Researcher: The target is an NfeD-like C-terminal domain-containing protein from Clostridiaceae, possibly just one domain of it. The binder is an antibody Fv, numbered sequentially along each chain.

Target: MPLKKFFKKLVLSMEETKDNGYVAAKPGLKDLTGKTGVAKTTLRPAGTAIIDGEPVDVVTLGEFLEAGTAIVVTSVEGMRVIVKEQ

Starting design: VH: QVQLVESGGGVVRPGRSLRLSCAASGFTLIDYEMNWVRQAPGKGLEWVAYISATIGTIYYRDSVKGRFTISRDDSKNTLYLQMNSLRTEDTAVYYCARAEEIEIVPYYYEPRMAVWGLGTTVTVSS VL: DIVMTQSPLSLSVTPGEPASISCRSSQSLLGKKGYNYLDWYLQKPGHSPQLLIYLASNRFSGVPDRFSGSGSGTEYTLKISRVEAEDVGVYYCMQNLHLPLTFGQGTKLEIK

Modelled complex:
Amino acid sequence: MPLKKFFKKLVLSMEETKDNGYVAAKPGLKDLTGKTGVAKTTLRPAGTAIIDGEPVDVVTLGEFLEAGTAIVVTSVEGMRVIVKEQ
Amino acid sequence: QVQLVESGGGVVRPGRSLRLSCAASGFTLIDYEMNWVRQAPGKGLEWVAYISATIGTIYYRDSVKGRFTISRDDSKNTLYLQMNSLRTEDTAVYYCARAEEIEIVPYYYEPRMAVWGLGTTVTVSS
Amino acid sequence: DIVMTQSPLSLSVTPGEPASISCRSSQSLLGKKGYNYLDWYLQKPGHSPQLLIYLASNRFSGVPDRFSGSGSGTEYTLKISRVEAEDVGVYYCMQNLHLPLTFGQGTKLEIK
């Protein structure tokens, strides 16, 4: 099972046990700016990070970051969550 | 059973267009990083294009940038390579390749091109 | 772009004898955590490529243990301890550090 499918399944299960309701507001990706996390996969330059316990698709501005690297969200452009090494 | 099958290759004149398809079965395409890799006759492997999982961040090798477009259709579970303004140097077998996320240390993963299609042949000649 | 250079470009081996293929990169492939982002592929005649070795020295699932990889930084080696007939094909190193992903020229292995 791919990592993103595994994490998506975990998140969906948590939502189901959390009152079986829709979360009142979809979290804005821009709310992630400044938050920290860890690269779950290698980023070259795209991959997955864990931010606030959730898997998030992230991209660097071209730098290579190894899996396990601490990252910080520098900006969000549309659906793109841009990170750098913390 | 995980499988990738490319199609849409053919013989065309320079300046024309082709659209390659890569039909995926046994897995959900959007969940995986996908690549196009080509091989000119009697030559080595050359990476062409990449699309990341989910959001679909895209990168191209310089020689095809502006001419080729990678895309996917989630409802058809199919990856595409739209090839415009074809040149004779684009003549090659084109493979699509799925990255496999391989655990490198406990709980951390890295993509590797481990599942490859059968290839489809593009010939660009006058 | 990281340039990958293989040597030799062709080799012919008697069955049961060892083979060695070298790969050099124009930039270090060594990451901060000590991993070398170098993979090896085999393309058997008439087939698509298959992954053999990842991170310089790790065998992919199903790859026989007669295949081993080593090296660090800019210099890498693939070894086959005893060549078998099914090992015929073209071997490619590939750097997996930066896009564009780049391959060596390939090394054709033949049986004498």
């Amino acid at each position: 099972m791919p990592l993103k499918k595994f994490f998506k399944k975990l998140v969906l299960s948590m939502e189901e046990t959390k009152d079986n309701g829709y979360v009142a507001a979809k979290p804005g990706l821009k709310d992630l700016t400044g938050k920290t996390g860890v690269a779950k996969t290698t980023l070259r330059p795209a991959g997955t990070a864990i931010i606030d316990g959730e898997p998030v698709d992230v991209v660097t501005l071209g730098e290579f970051l190894e899996a396990g690297t601490a990252i910080v969200v520098t900006s969000v452009e549309g659906m793109r969550v841009i990170v750098k090494e913390q | 059973q995980v499988q990738l099958v490319e199609s849409g290759g053919g013989v065309v004149r320079p300046g024309r267009s082709l659209r390659l398809s890569c039909a995926a079965s046994g897995f959900t395409l959007i969940d995986y990083e996908m690549n196009w890799v080509r091989q000119a006759p009697g030559k080595g492997l050359e990476w062409v294009a990449y699309i990341s999982a989910t959001i679909g961040t895209i990168y191209y090798r310089d020689s095809v940038k502006g001419r080729f477009t990678i895309s996917r259709d989630d409802s058809k579970n199919t990856l595409y390579l739209q090839m415009n303004s074809l040149r004779t140097e684009d003549t090659a077998v084109y493979y699509c390749a799925r990255a496999e996320e391989i655990e490198i240390v406990p709980y951390y993963y890295e993509p590797r091109m481990a599942v490859w299609g059968l290839g489809t042949t593009v010939t660009v000649s006058s | 772009d990281i340039v990958m250079t293989q040597s030799p470009l062709s080799l012919s081996v008697t069955p049961g004898e060892p083979a060695s293929i070298s790969c050099r990169s124009s930039q270090s492939l060594l990451g901060k955590k000590g991993y070398n982002y170098l993979d090896w592929y085999l393309q058997k005649p008439g087939h698509s490529p298959q992954l053999l070795i990842y991170l310089a020295s790790n065998r992919f699932s199903g790859v026989p243990d007669r295949f081993s990889g080593s090296g660090s930084g800019t210099e890498y080696t693939l070894k086959i301890s005893r060549v078998e007939a099914e090992d015929v094909g073209v071997y490619y190193c590939m750097q997996n550090l930066h896009l564009p992903l780049t391959f060596g020229q390939g090394t054709k292995l033949e049986i004498k």

Where does the antibody sit?

Modeller: It covers target strands and loops around Val38 to Pro45 and Asp57 to Gly68, plus part of an N-terminal helix. Every structure and outcome here reflects a computed view of that interface rather than a laboratory measurement.

Researcher: What does light-chain Lys32Arg, in CDR-L1, do?

Modeller: It scores level with the start, which remains the current lead. Arginine keeps lysine's positive charge, its salt bridge to target Glu85 and its backbone hydrogen bond to target Glu66.

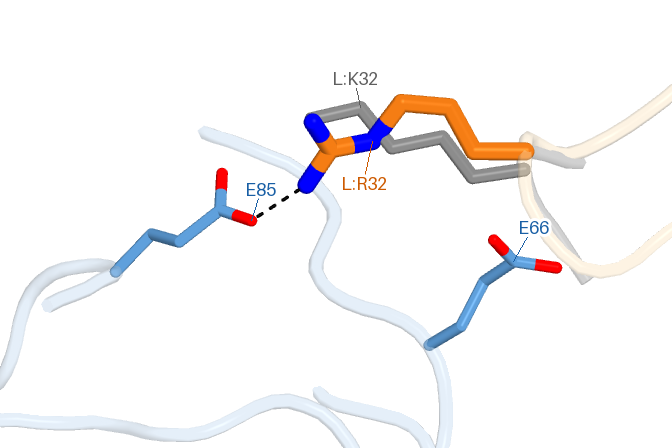
Light-chain Lys32Arg beside target Glu66 and Glu85, with the old side chain gray, the new one orange and target residues blue. Each close-up shows one of several predicted models, with close polar atoms joined by dashes; only those that persist from model to model count as bonds in the text.

Researcher: And heavy-chain Tyr109Met, in CDR-H3?

Modeller: It roughly ties and is not kept. Methionine gives up packing against target Leu3 and Lys40 and a backbone hydrogen bond with Thr42. It retains the backbone bond to target Lys40 and meets Thr41, which may compensate.

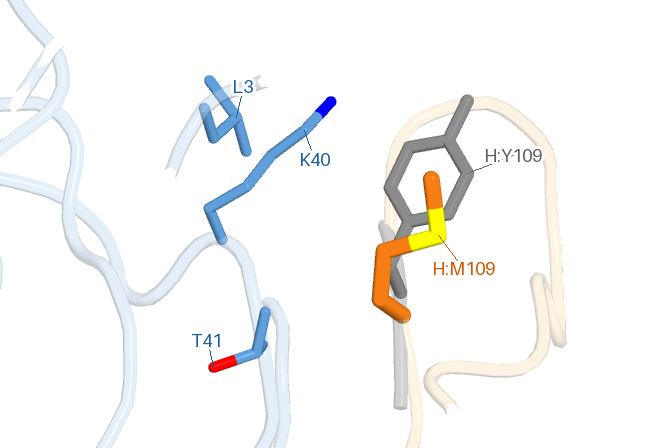
Heavy-chain Tyr109Met with target Leu3, Lys40 and Thr41.

Researcher: What about heavy-chain Tyr109Lys?

Modeller: That is a predicted loss. Lysine only grazes target Lys40 to Thr42, without tyrosine's packing or backbone pairing. A positive charge may be unwelcome beside target Lys40.

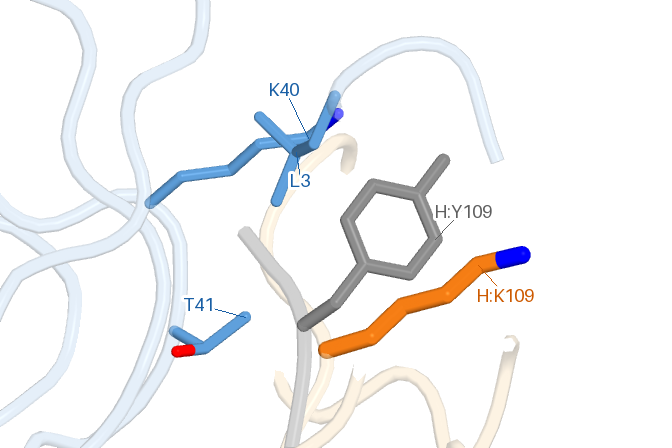
Heavy-chain Tyr109Lys with target Leu3, Lys40 and Thr41.

Researcher: How does light-chain Lys33Leu fare?

Modeller: It scores below the current lead. This CDR-L1 residue keeps its contacts with target Glu66 but no longer reaches Gly68. A long, positive side chain plausibly suits that acidic neighbourhood better.

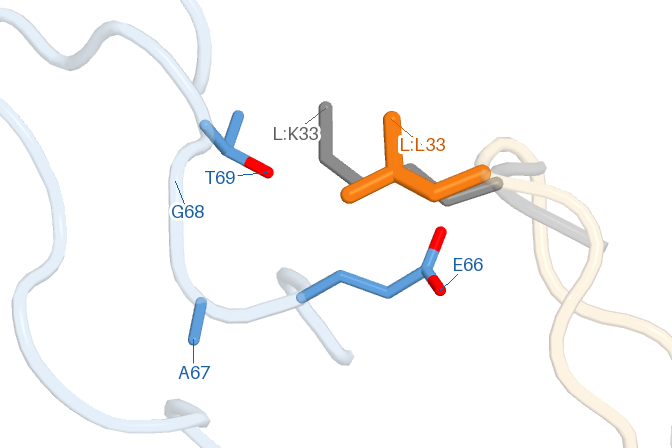
Light-chain Lys33Leu beside target Glu66 to Thr69.

Researcher: What happens with heavy-chain Thr54Arg, in CDR-H2?

Modeller: It brings a predicted gain and becomes the current lead. Threonine hardly reaches target Lys8 and Asp57, whereas arginine lies against target Phe7 and forms a salt bridge with Asp57. Its length and charge probably both help.

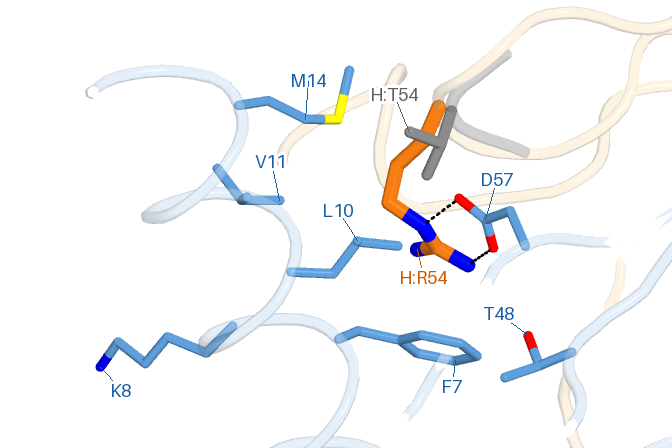
Heavy-chain Thr54Arg among target Phe7, Lys8, Thr48 and Asp57.

Researcher: And heavy-chain Arg54Phe on that design?

Modeller: This mutant scores below it. The ring cannot form a salt bridge, only brushes target Asp57 and loses the packing against Phe7.

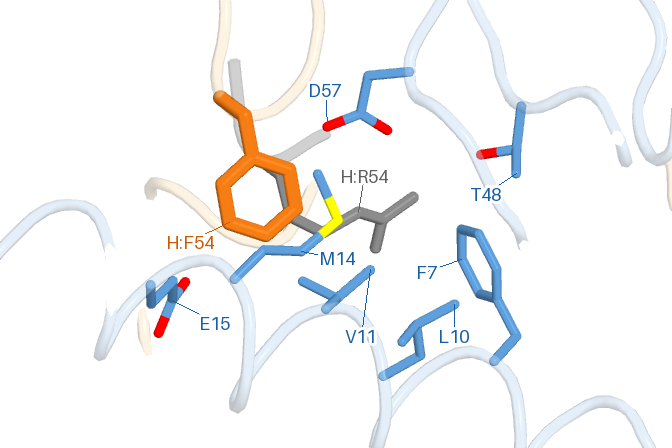
Heavy-chain Arg54Phe near target Phe7, Val11 and Asp57.

Researcher: What of heavy-chain Arg54Val?

Modeller: Also a predicted loss. Short and uncharged, valine makes only glancing contact with target Lys8 and Asp57, much like the similarly shaped threonine.

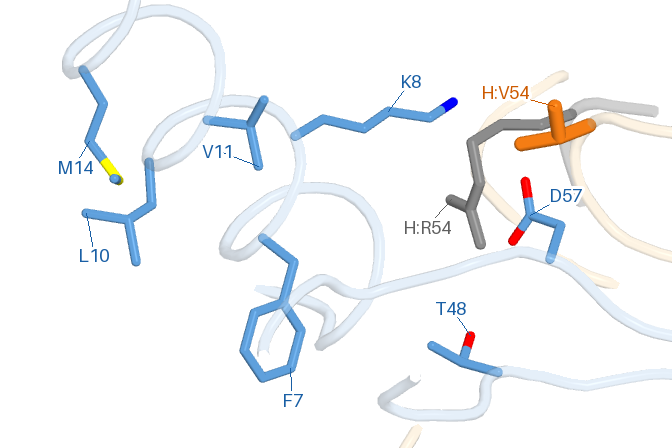
Heavy-chain Arg54Val near target Phe7, Lys8 and Asp57.

Researcher: Back in CDR-L1, what does light-chain Tyr37Ile do?

Modeller: It falls below the current lead. Tyrosine rests against target Phe64 and Glu66 and hydrogen bonds to the latter. Isoleucine, shorter and without a hydroxyl, holds no lasting contact with the target.

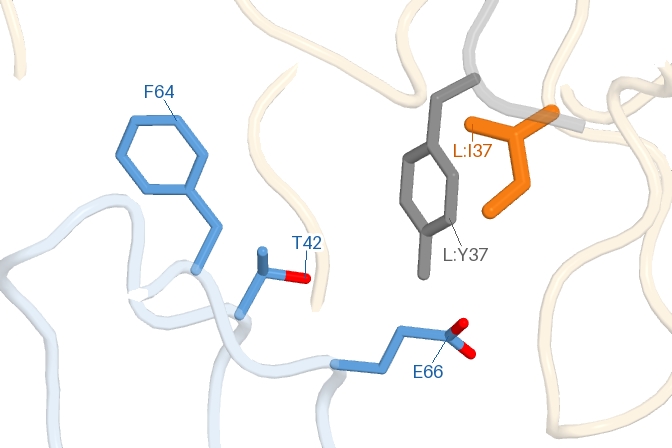
Light-chain Tyr37Ile with target Thr42, Phe64 and Glu66.

Researcher: And heavy-chain Thr57Trp, in CDR-H2?

Modeller: The prediction is essentially unchanged, so threonine stays. It only skims target Ala46 and Val59, while tryptophan packs against Pro45 and Val59. However, heavy-chain Tyr59 loses its own contact with target Pro45, so the large ring may just trade one contact for another.

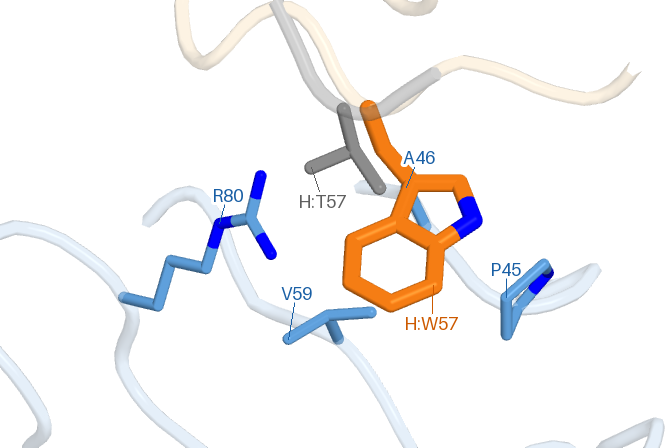
Heavy-chain Thr57Trp with target Pro45, Ala46, Val59 and Arg80.

Researcher: What about heavy-chain Arg54Trp together with light-chain Lys33Asn?

Modeller: The predicted loss is large. This mutant cannot be placed reliably on the target, so contacts offer no explanation. Both edits remove a positive charge near an acidic target residue, but their effects cannot be separated.

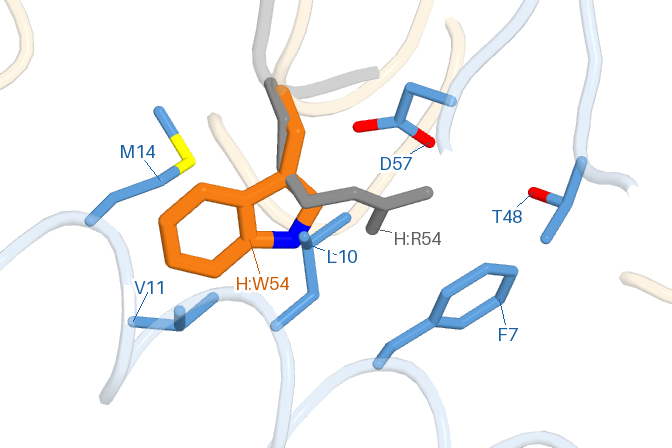
Heavy-chain Arg54Trp, laid onto the earlier design's pose, near target Phe7, Val11 and Asp57.

Researcher: And light-chain Tyr37Leu with light-chain Leu97Ile, in CDR-L3?

Modeller: The pair scores far below the current lead. Both positions lose their packing against target Phe64, and tyrosine's hydrogen bond to target Glu66 disappears. The earlier isoleucine at light-chain 37 suggests that losing the tyrosine contributes.

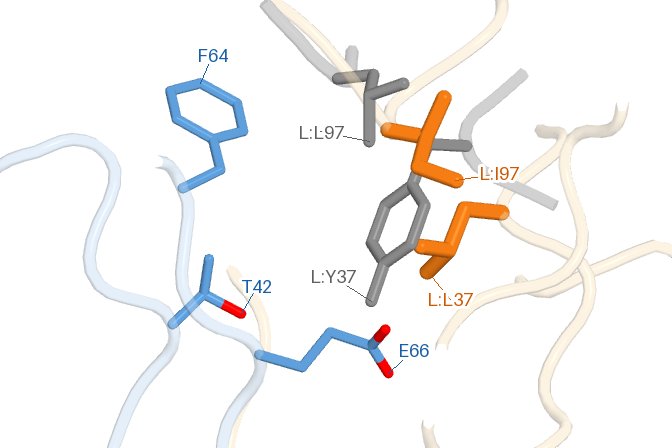
Light-chain Tyr37Leu and Leu97Ile with target Thr42, Phe64 and Glu66.

Researcher: What if light-chain Leu97Ile comes with heavy-chain Glu110Ala, in CDR-H3?

Modeller: That scores above the current lead, and both edits carry forward. Isoleucine here keeps the packing against target Phe64. Alanine gives up a hydrogen bond to target Thr42, but heavy-chain Glu101 and Tyr109 now meet target Thr41, and heavy-chain Pro111 meets target Thr42. Heavy-chain Arg112 also no longer sits near the like-charged target Arg44. The loop may settle better, though neither edit can take sole credit.

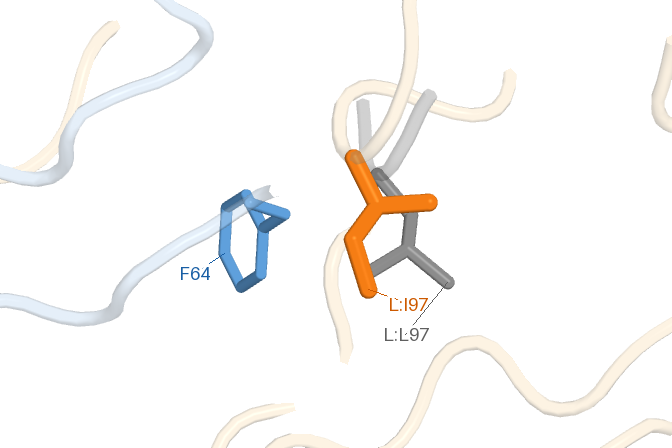
Light-chain Leu97Ile beside target Phe64.

Researcher: How do heavy-chain Arg54Trp and Ile55Thr do together?

Modeller: They give a large predicted loss. Tryptophan lies along target Phe7, Lys8 and Val11, without the salt bridge to Asp57. Threonine leaves target Met79, touches Phe7 and makes a backbone hydrogen bond to Asp57. The new contacts apparently do not replace the old.

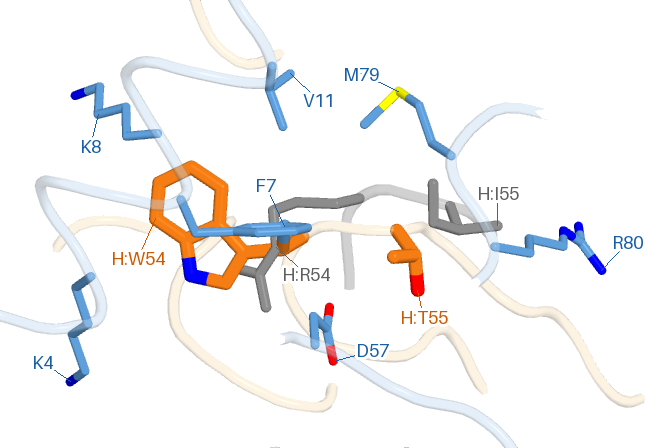
Heavy-chain Arg54Trp and Ile55Thr with target Phe7, Lys8, Val11, Asp57 and Met79.

Researcher: And heavy-chain Arg54Phe alone, on this lead?

Modeller: It scores far below. This time the ring does pack against target Phe7, Lys8 and Val11, which suggests that nonpolar contact is no substitute for pairing with target Asp57.

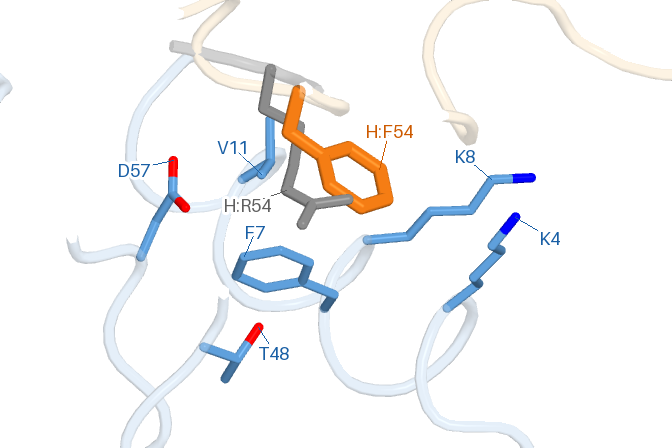
Heavy-chain Arg54Phe with target Phe7, Lys8, Val11 and Asp57.

Researcher: What does heavy-chain Tyr109Asn do?

Modeller: A large predicted loss follows. Asparagine keeps the backbone bond with target Lys40 but loses hydrogen bonds to Met1 and Thr42 and packing against Leu3, Lys40 and Thr41. Since methionine is tolerated in the starting design, this position seems to need uncharged, largely nonpolar bulk.

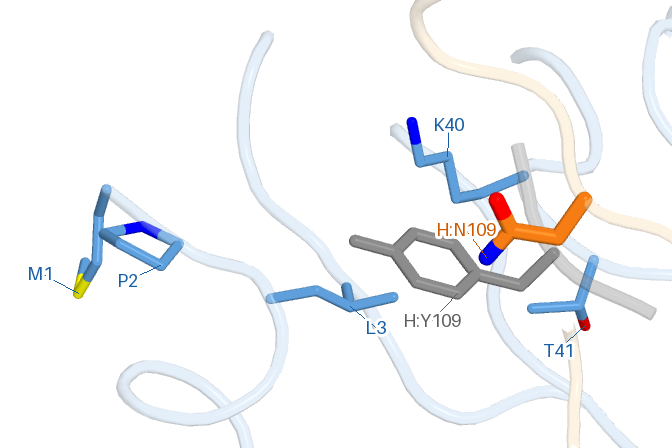
Heavy-chain Tyr109Asn with target Met1, Leu3, Lys40 and Thr41.

Researcher: What about heavy-chain Ile55Leu plus Tyr108Phe?

Modeller: This mutant scores below the current lead. Phenylalanine preserves tyrosine's packing against target Val38, Lys40, Ala67 and Gly68, while leucine keeps target Asp57 but loses Met79. Neighbouring heavy-chain Arg54 leaves target Phe7 and hydrogen bonds to Thr48. That hints at a disturbed CDR-H2, but the missing hydroxyl could also matter.

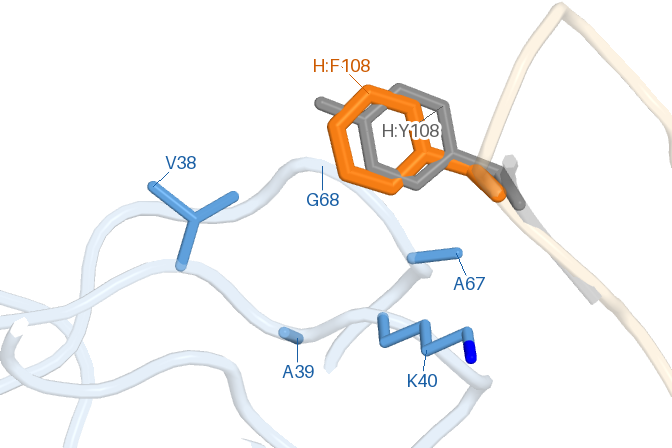
Heavy-chain Tyr108Phe with target Val38, Lys40, Ala67 and Gly68.

Researcher: And heavy-chain Arg54Leu with light-chain Ile97Leu?

Modeller: Together they land far below the current lead. Heavy-chain Leu54 touches target Phe7 but loses Asp57, while light-chain 97 meets target Phe64 either way. The missing salt bridge is the likelier cause, although this mutant does not isolate it.

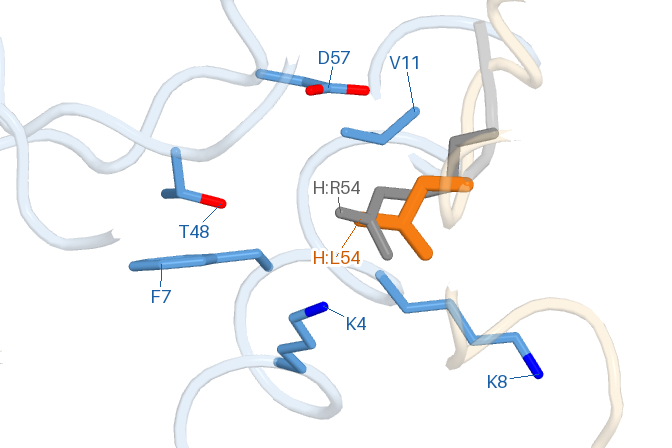
Heavy-chain Arg54Leu near target Phe7, Lys8 and Asp57.

Researcher: How does heavy-chain Thr57Val compare?

Modeller: It scores above the current lead and replaces it. Threonine scarcely meets target Val59 and Arg80, whereas valine nestles against both and Ala46. Swapping a hydroxyl for a methyl probably suits this mostly nonpolar patch, and unlike tryptophan it leaves heavy-chain Tyr59 on target Pro45.

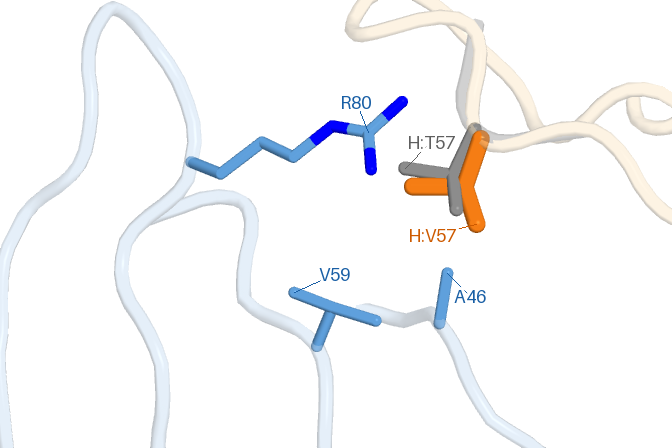
Heavy-chain Thr57Val with target Ala46, Val59 and Arg80.

Researcher: Which design is best overall?

Modeller: That one, carrying heavy-chain Thr54Arg, Thr57Val and Glu110Ala and light-chain Leu97Ile. It scores far above the start, with a confidently predicted interface.

Final design: VH: QVQLVESGGGVVRPGRSLRLSCAASGFTLIDYEMNWVRQAPGKGLEWVAYISARIGVIYYRDSVKGRFTISRDDSKNTLYLQMNSLRTEDTAVYYCARAEEIEIVPYYYAPRMAVWGLGTTVTVSS VL: DIVMTQSPLSLSVTPGEPASISCRSSQSLLGKKGYNYLDWYLQKPGHSPQLLIYLASNRFSGVPDRFSGSGSGTEYTLKISRVEAEDVGVYYCMQNIHLPLTFGQGTKLEIK

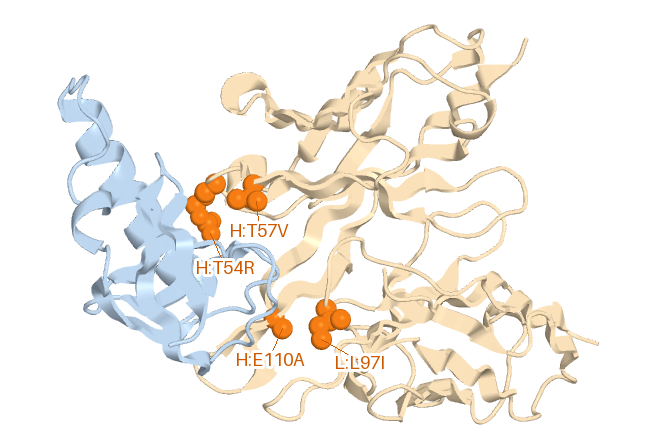
The whole final complex, target pale blue and binder pale orange, with side chains that differ from the start as orange spheres.

Researcher: So what does this target want from a binder?

Modeller: On the heavy chain, the predictions favor arginine at 54, reaching target Asp57 and Phe7, and a compact nonpolar residue at 57. They favor bulk at heavy-chain 109, where tyrosine pairs its backbone with target Lys40 and Thr42, beside a ring at heavy-chain 108. On the light chain, they favor Tyr37 and Lys33 along target Phe64 to Gly68, and accept lysine or arginine at 32. Heavy-chain Ala110 and light-chain Ile97 are favored as a pair. Heavy-chain Glu33 and light-chain Asn96 hold target Arg44, though no mutant tests them.

The predictions argue against uncharged residues at heavy-chain 54, lysine or asparagine at heavy-chain 109, and aliphatic replacements at light-chain 33 or 37.